Student: The target is a DUF1963 domain-containing protein from Paenibacillus.

Target sequence: MNETVESIEKIKSCLKRPAVVFEIGGFRPPEDPLAPWFGKVTVAAREEKWPTLADGTPMWALGQVNLSTLDCVPEALKDVAFLAIFFGPKHPQQEDPNGTNWLIRTYASLEELVPLEQMKTSSHLKPFPMRPGEPVEDYPVWDGGDIPEDISDLILRLEDEGKIEGYHDLIELHGGFKIGGHPCFIQPGTSVSESFEFVLQIDSTEKGNLMWGHDSGCAYFFRDPRTNEWCMTWDCY

Starting minibinder: MSDERRRLAGAFEDELADLRERFFVARRAVKRDGSAAEELAELSEALQQNHSEMVELLTREERIIVYERARRRR

The two are predicted to dock like this:
Amino acid sequence: MNETVESIEKIKSCLKRPAVVFEIGGFRPPEDPLAPWFGKVTVAAREEKWPTLADGTPMWALGQVNLSTLDCVPEALKDVAFLAIFFGPKHPQQEDPNGTNWLIRTYASLEELVPLEQMKTSSHLKPFPMRPGEPVEDYPVWDGGDIPEDISDLILRLEDEGKIEGYHDLIELHGGFKIGGHPCFIQPGTSVSESFEFVLQIDSTEKGNLMWGHDSGCAYFFRDPRTNEWCMTWDCY
Amino acid sequence: MSDERRRLAGAFEDELADLRERFFVARRAVKRDGSAAEELAELSEALQQNHSEMVELLTREERIIVYERARRRR
Repeated sequence: MNETVESIEKIKSCLKRPAVVFEIGGFRPPEDPLAPWFGKVTVAAREEKWPTLADGTPMWALGQVNLSTLDCVPEALKDVAFLAIFFGPKHPQQEDPNGTNWLIRTYASLEELVPLEQMKTSSHLKPFPMRPGEPVEDYPVWDGGDIPEDISDLILRLEDEGKIEGYHDLIELHGGFKIGGHPCFIQPGTSVSESFEFVLQIDSTEKGNLMWGHDSGCAYFFRDPRTNEWCMTWDCY
Repeated sequence: MSDERRRLAGAFEDELADLRERFFVARRAVKRDGSAAEELAELSEALQQNHSEMVELLTREERIIVYERARRRR
């Protein structure tokens, strides 16, 4: 067995994570109230109402995901059957906590979900049904903080010895509305505390009229498995 | 893209790639023994300043090219 081949296999085995990328629109919406949506949230717990900011301004529906239908789900979501995401109308700041300018609601069972009374909002998002693609093998960006030092040292050694062109020639990155895998950070230096595990990201989409930051960016959502707290950050081009 | 725009975008790409590499090295040093914490903070601010200048001076399409090309350098 070639030592270079063994090293590449070690690198990929250590770094790969399964991810599911959702297709947004382009098909007939199902009649299932629990179906995934971009730009729409149709269900909640019986006691829950449409979320508002502290001043009573209704938040925008960003999307909902039925995790019970996915072939793979990140470990940080193993206790979650369904989630709904709201934000705005103010663009979230980089360090805004959950429940301020953005909100994630999670549900352990689909049985607790009932139709959510809809509220008029200022949202300009265009709603689309979503459906999951086949799971993919996803990999981290070089400078996102998810590569262990011994693995990054091995990659650098292979590059210095001329055995590979570089890290990004070994692997494939995946963007989009993605659950699991690694955050596909746009800017170097984007990161969160190591206790938070990446869960999902939502790219800007012209189709859905969603933009993060100055221009086409991405929002990244993380969960701490010790506390079940959420955090988010975003970056842009 | 005109030759002038290409040179401007290339200058930003070069700076971004340099800052990314220095940030990567500094972050590893912080994790290893904490030795580069001040430098890491300075590089984080430099990356933010570089982005702010690109927003001012480049189009959206040019910034996408710069970030994607800088990423591919490693």

All structures and binding effects here are model predictions, not experimental findings.

What happens with methionine in place of the binder's Arg20, leucine in place of Lys31 and tyrosine in place of Arg60?

Tutor: The mutant is predicted to be neutral, so the starting design stays. The first-helix mutations remove salt bridges to the target's Asp143 and Glu194. On the third helix, Tyr60 adds a hydrogen bond to the target's Ser216 and packing against Tyr237, which may compensate.

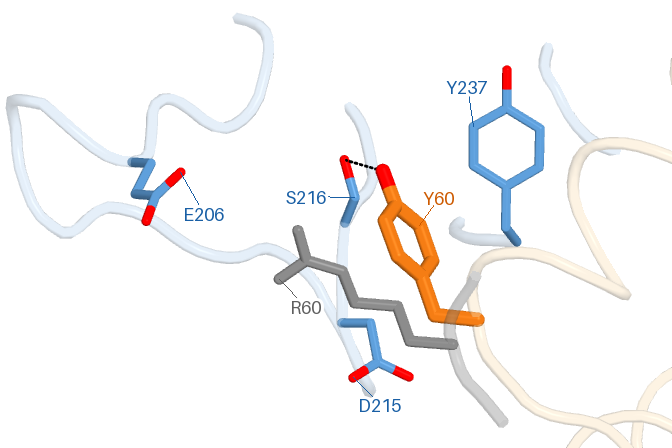
Tyrosine in place of Arg60, with target Glu206, Asp215, Ser216 and Tyr237; old side chains are gray, new ones orange and target residues blue. Only one of the repeated predictions is pictured each time, with dashes for its possible hydrogen bonds; the discussion ignores those that don't recur across predictions.

Student: What about valine in place of Ala11, histidine in place of Phe23 and alanine in place of Ser52?

Tutor: Computed binding goes up, and all three carry forward as the best design so far. On the first helix, Phe23 lay against the target's Gly189, whereas His23 meets Pro188 and hydrogen-bonds to Asp143. A polar ring may suit that acidic neighbor, but although the other mutations make no lasting contact, histidine's share isn't isolated.

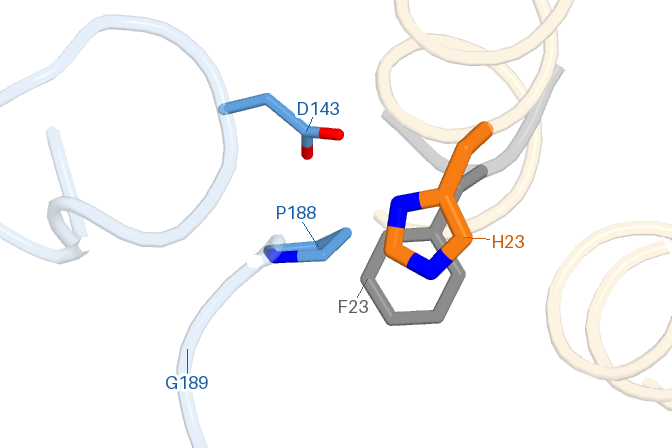
Histidine in place of Phe23, with target Asp143, Pro188 and Gly189.

Student: Leucine in place of Phe24, serine in place of Thr59 and lysine in place of Arg71?

Tutor: That is expected to reduce affinity. Leu24 keeps its partners, and loop position 59 has none. On the third helix, Lys71 still bonds to the target's Phe185 backbone but stops packing against His168. The binder's Arg28 also loses its salt bridges, so the cause is uncertain.

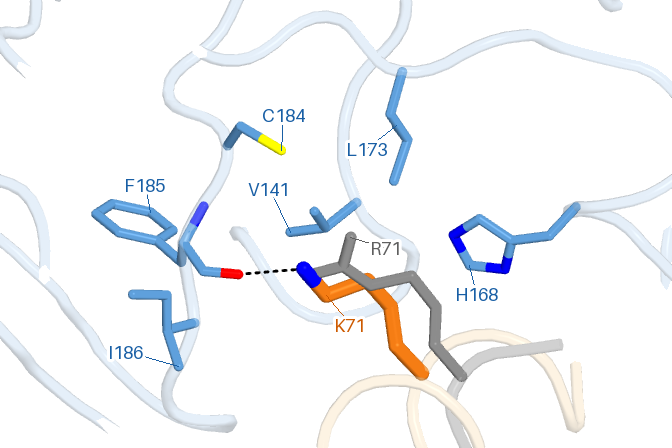
Lysine in place of Arg71, with target Val141, His168, Leu173 and Phe185.

Student: Tyrosine in place of Arg27, glutamate in place of Arg28 and threonine in place of Arg60?

Tutor: Together they are computed to be unfavorable. The arginines paired with the target's Asp146, Glu149, Asp153 and Glu206, and those salt bridges vanish, though Thr60 hydrogen-bonds to Asp215. Removing positive charge and adding negative charge probably suits this acidic surface poorly.

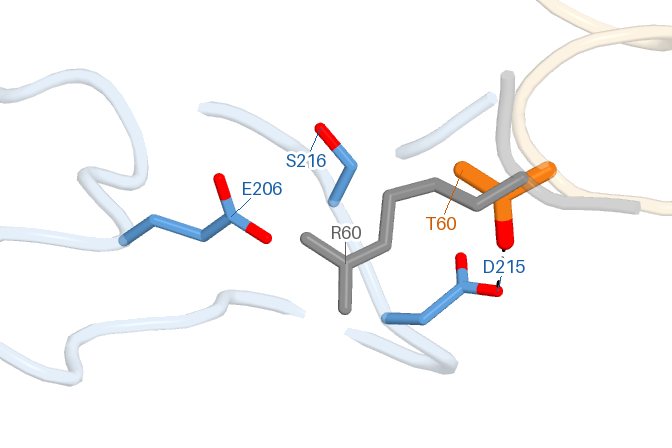
Threonine in place of Arg60, with target Glu206, Asp215 and Ser216.

Student: Tryptophan in place of Phe24, with lysine in place of Arg72?

Tutor: Computed binding holds level, and neither is kept. The larger first-helix ring still meets the target's Trp142 and also reaches Ser152 and Leu156, but the binder's His23 loses contacts, perhaps offsetting that. Arg72 only grazed the target, and lysine makes no lasting contact.

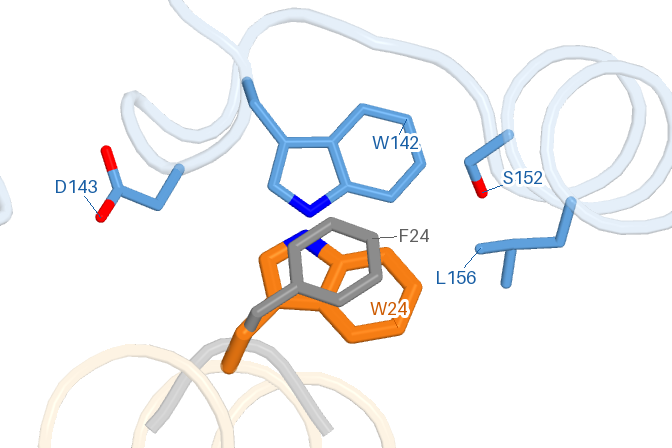
Tryptophan in place of Phe24, with target Trp142, Asp143, Ser152 and Leu156.

Student: Glutamate in place of His51 and asparagine in place of Arg71?

Tutor: These are predicted to be strongly deleterious, and the binder can't be placed reliably. His51, on the second helix, hydrogen-bonded to the backbone of the target's Cys236 and Tyr237, while Arg71 reached the Phe185 backbone. Glutamate normally cannot donate hydrogen bonds and asparagine may be too short, but that is inference.

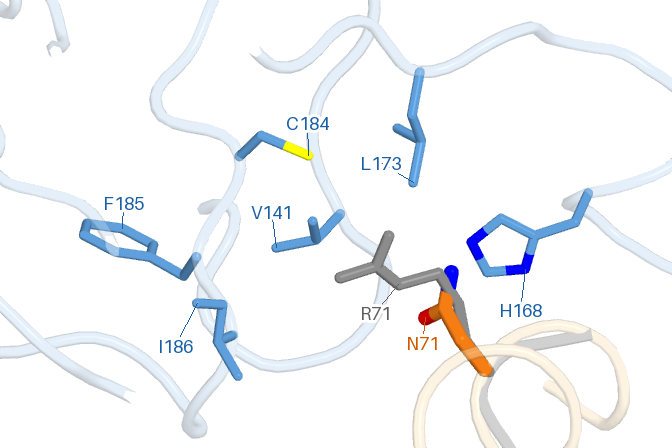
Asparagine in place of Arg71, laid onto the earlier pose, with target His168, Leu173 and Phe185.

Student: Arginine in place of His23 and valine in place of Lys31?

Tutor: Computed binding goes down. Arg23 forms a salt bridge with the target's Asp143, but the binder's Arg20 loses its own, so one may simply displace the other. Val31 also gives up lysine's pairing with the target's Asp146.

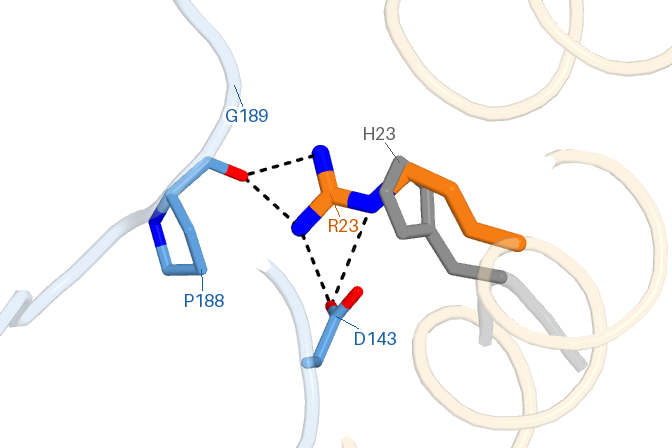
Arginine in place of His23, with target Asp143, Pro188 and Gly189.

Student: Histidine in place of both Phe24 and Arg60, and phenylalanine in place of Tyr67?

Tutor: Affinity is expected to fall sharply. His24 retains only the target's Trp142, and His60 trades the Glu206 salt bridge for a hydrogen bond to Ser216. On the third helix, Phe67 packs as tyrosine did but lacks the hydroxyl to bond with the target's Gln187. These losses may add up.

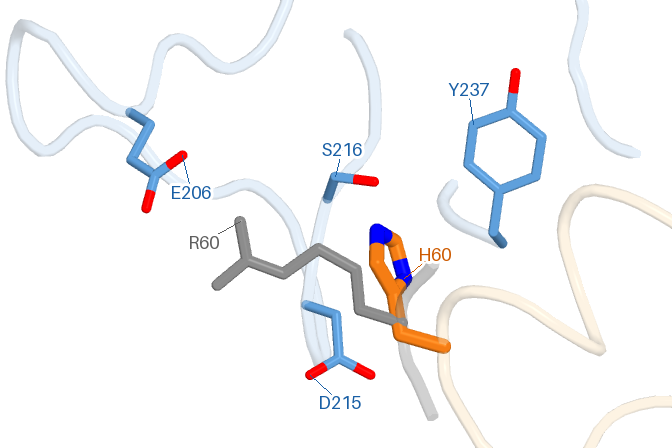
Histidine in place of Arg60, with target Glu206, Asp215, Ser216 and Tyr237.

Student: Lysine in place of Arg63 and glutamate in place of Arg71?

Tutor: The pair is computed to be highly unfavorable. Lys63, on the third helix, preserves the bonds to the target's Asp215 and Tyr237. Glu71 finds hydrogen bonds to the target's Trp142 and His168 but abandons Leu173 and the Phe185 backbone. Charge reversal is the likelier culprit, since glutamate cannot donate to a backbone carbonyl.

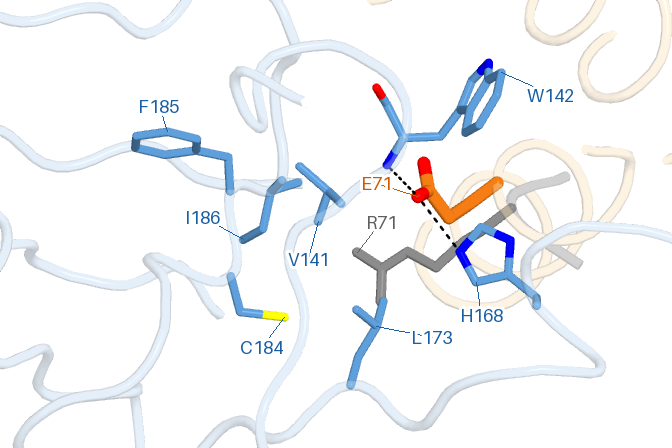
Glutamate in place of Arg71, with target Trp142, His168, Leu173 and Phe185.

Student: Glutamine in place of Arg28 and histidine in place of Tyr67?

Tutor: Computed binding drops steeply. Gln28 hydrogen-bonds to the target's Ser152 but cannot replace the salt bridges to Glu149 and Asp153. His67 keeps the target's Tyr237 while losing Ile186 and Gln187, so both ionic pairing and ring packing probably suffer.

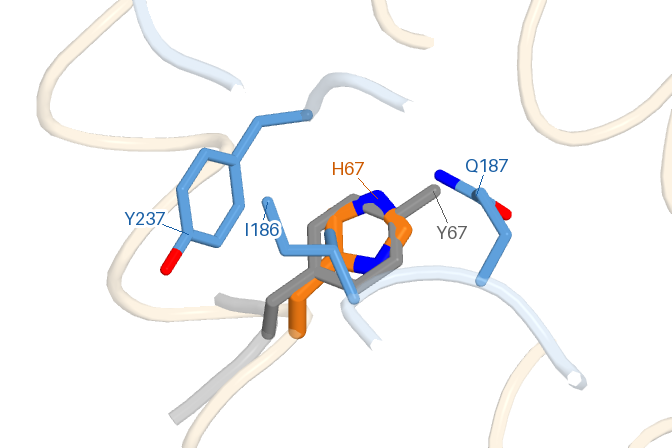
Histidine in place of Tyr67, with target Ile186, Gln187 and Tyr237.

Student: Leucine in place of Phe24, alanine in place of Glu53 and serine in place of Met54?

Tutor: This is predicted to be neutral, and isn't adopted. Leu24 packs against the target's Trp142 and Asp143 as phenylalanine did, and the second-helix mutations lie outside the interface. Leucine seems tolerated, which hints that its earlier companions caused that mutant's decline.

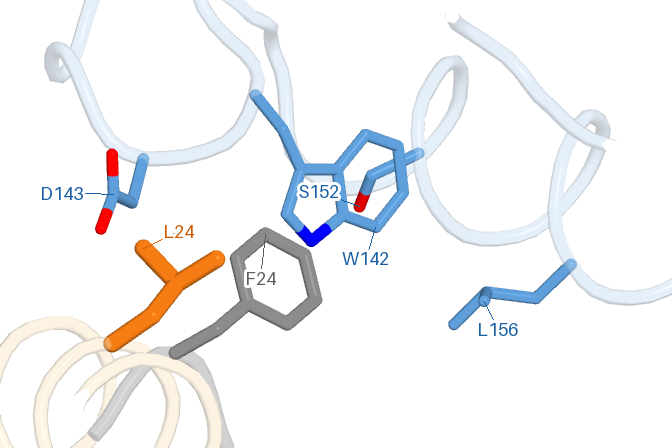
Leucine in place of Phe24, with target Trp142, Asp143, Ser152 and Leu156.

Student: Alanine in place of both Val30 and Glu53?

Tutor: That is expected to enhance affinity, and both join the best design so far. Neither position, on the first and second helices, holds a target contact before or after. The binder's Arg27 and Arg28 gain hydrogen bonds to the target's Gly144 and Ser152, while His23 and Tyr67 lose theirs. The contacts don't clearly explain the gain.

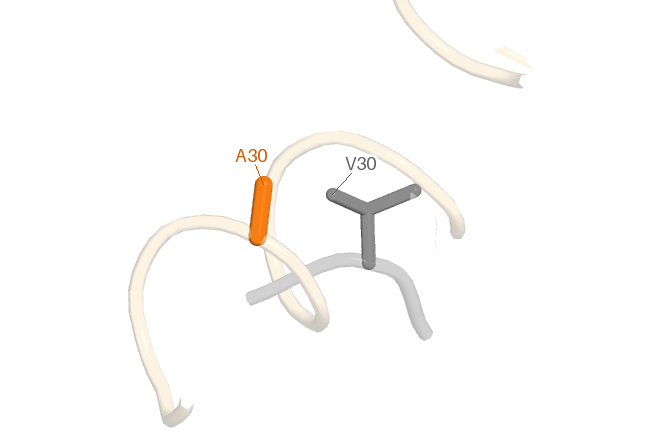
Alanine in place of Val30, with no target residue close enough to draw.

Student: Histidine in place of Arg20 and glutamine in place of Arg28?

Tutor: They are predicted to be deleterious. His20 still touches the target's Pro188 but loses the Asp143 salt bridge and the bond to Ile186's backbone. Gln28 keeps only the target's Ser152. Polar side chains seem poor substitutes for positive charge along this helix.

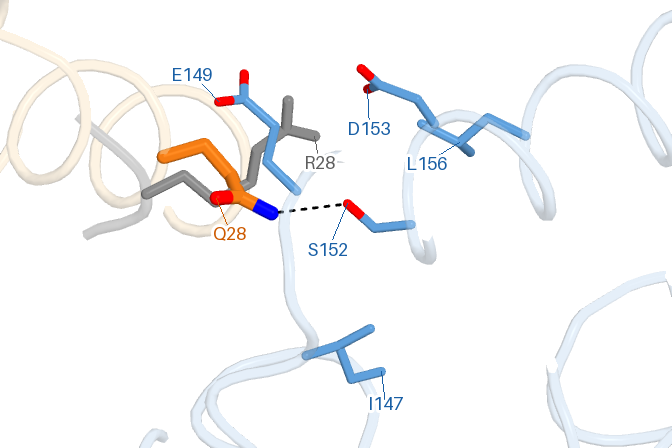
Glutamine in place of Arg28, with target Glu149, Ser152 and Asp153.

Student: Alanine in place of Glu15, lysine in place of Arg60 and isoleucine in place of Val66?

Tutor: Computed binding is essentially unchanged, so the best design so far stands. Lys60 lets go of the target's Ser216 but keeps the Glu206 salt bridge, apparently an adequate substitute. The other positions don't engage the target.

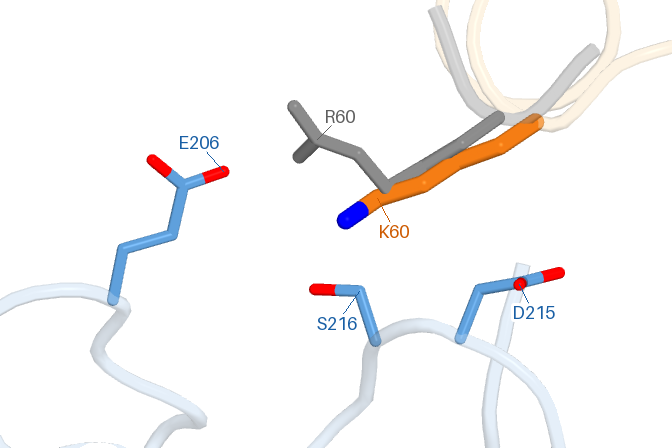
Lysine in place of Arg60, with target Glu206, Asp215 and Ser216.

Student: Glutamate in place of Lys31, alanine in place of Val55 and phenylalanine in place of Glu68?

Tutor: The combination is computed to be very unfavorable, with no trustworthy binding arrangement. Lys31 paired with the target's Glu194, second-helix Val55 rested on His214, and third-helix Glu68 hydrogen-bonded to Tyr237. Charge repulsion, lost packing and a missing hydrogen bond could each contribute.

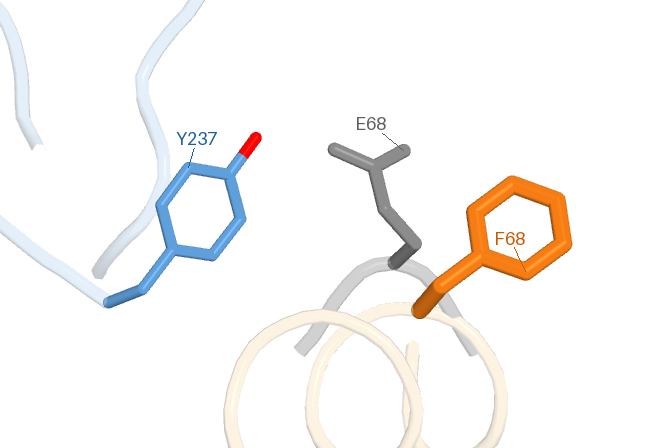
Phenylalanine in place of Glu68, laid onto the earlier pose, with target Tyr237.

Student: Tyrosine in place of Arg27, valine in place of Ile64 and tryptophan in place of Tyr67?

Tutor: Computed binding goes down greatly. Tyr27 loses arginine's salt bridge to the target's Asp146 and its bonds to the Gly144 and Gly189 backbones. Val64 and Trp67 still meet the target's Tyr237, but Trp67 leaves Gln187. Ring bulk apparently doesn't make up for those interactions.

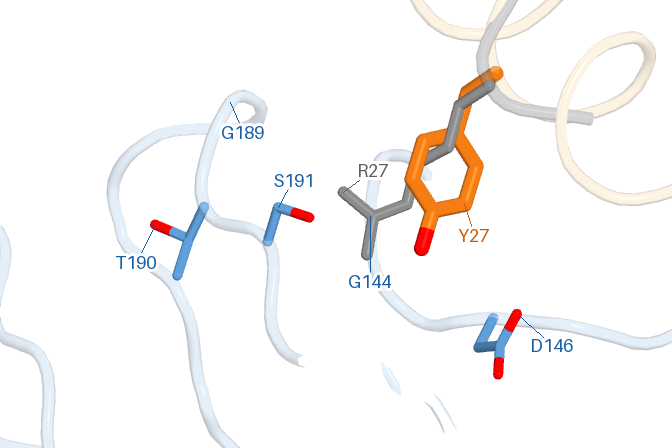
Tyrosine in place of Arg27, with target Gly144, Asp146 and Gly189.

Student: Which design is best overall?

Tutor: The one carrying Val11, His23, Ala30, Ala52 and Ala53. It is predicted to bind far better than the start, with a confidently modelled interface.

Its sequence: MSDERRRLAGVFEDELADLRERHFVARRAAKRDGSAAEELAELSEALQQNHAAMVELLTREERIIVYERARRRR

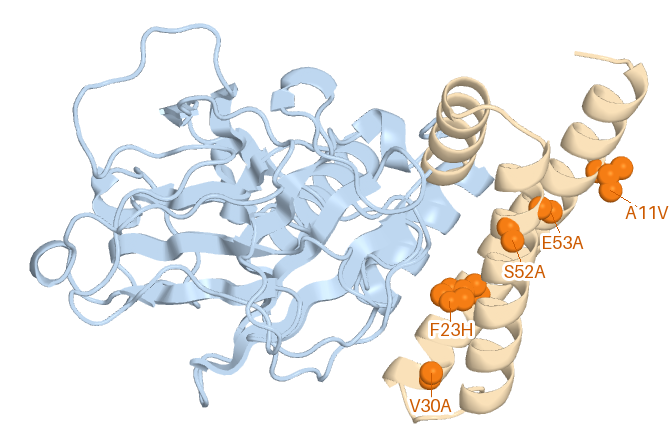
The final complex, target pale blue and binder pale orange, with side chains that differ from the start as orange spheres.

Student: What does this target want from a binder?

Tutor: The predictions favor positive side chains facing its acids: binder Arg20 at target Asp143, Arg27 at Asp146, Arg28 at Glu149 and Asp153, Lys31 at Glu194, and Arg63 at Asp215. Position 60 accepts lysine, and perhaps tyrosine. They also favor binder His51, Ile64, Tyr67 and Glu68 around the target's Tyr237, Arg71 reaching the Phe185 backbone, His23 beside Pro188, and a hydrophobic residue at 24 against Trp142.

They disfavor acids at binder positions 28, 31, 51 and 71, stripping charge from 27 or 28, and replacing Tyr67 or Arg71. Because mutations came in groups, each preference remains an inference.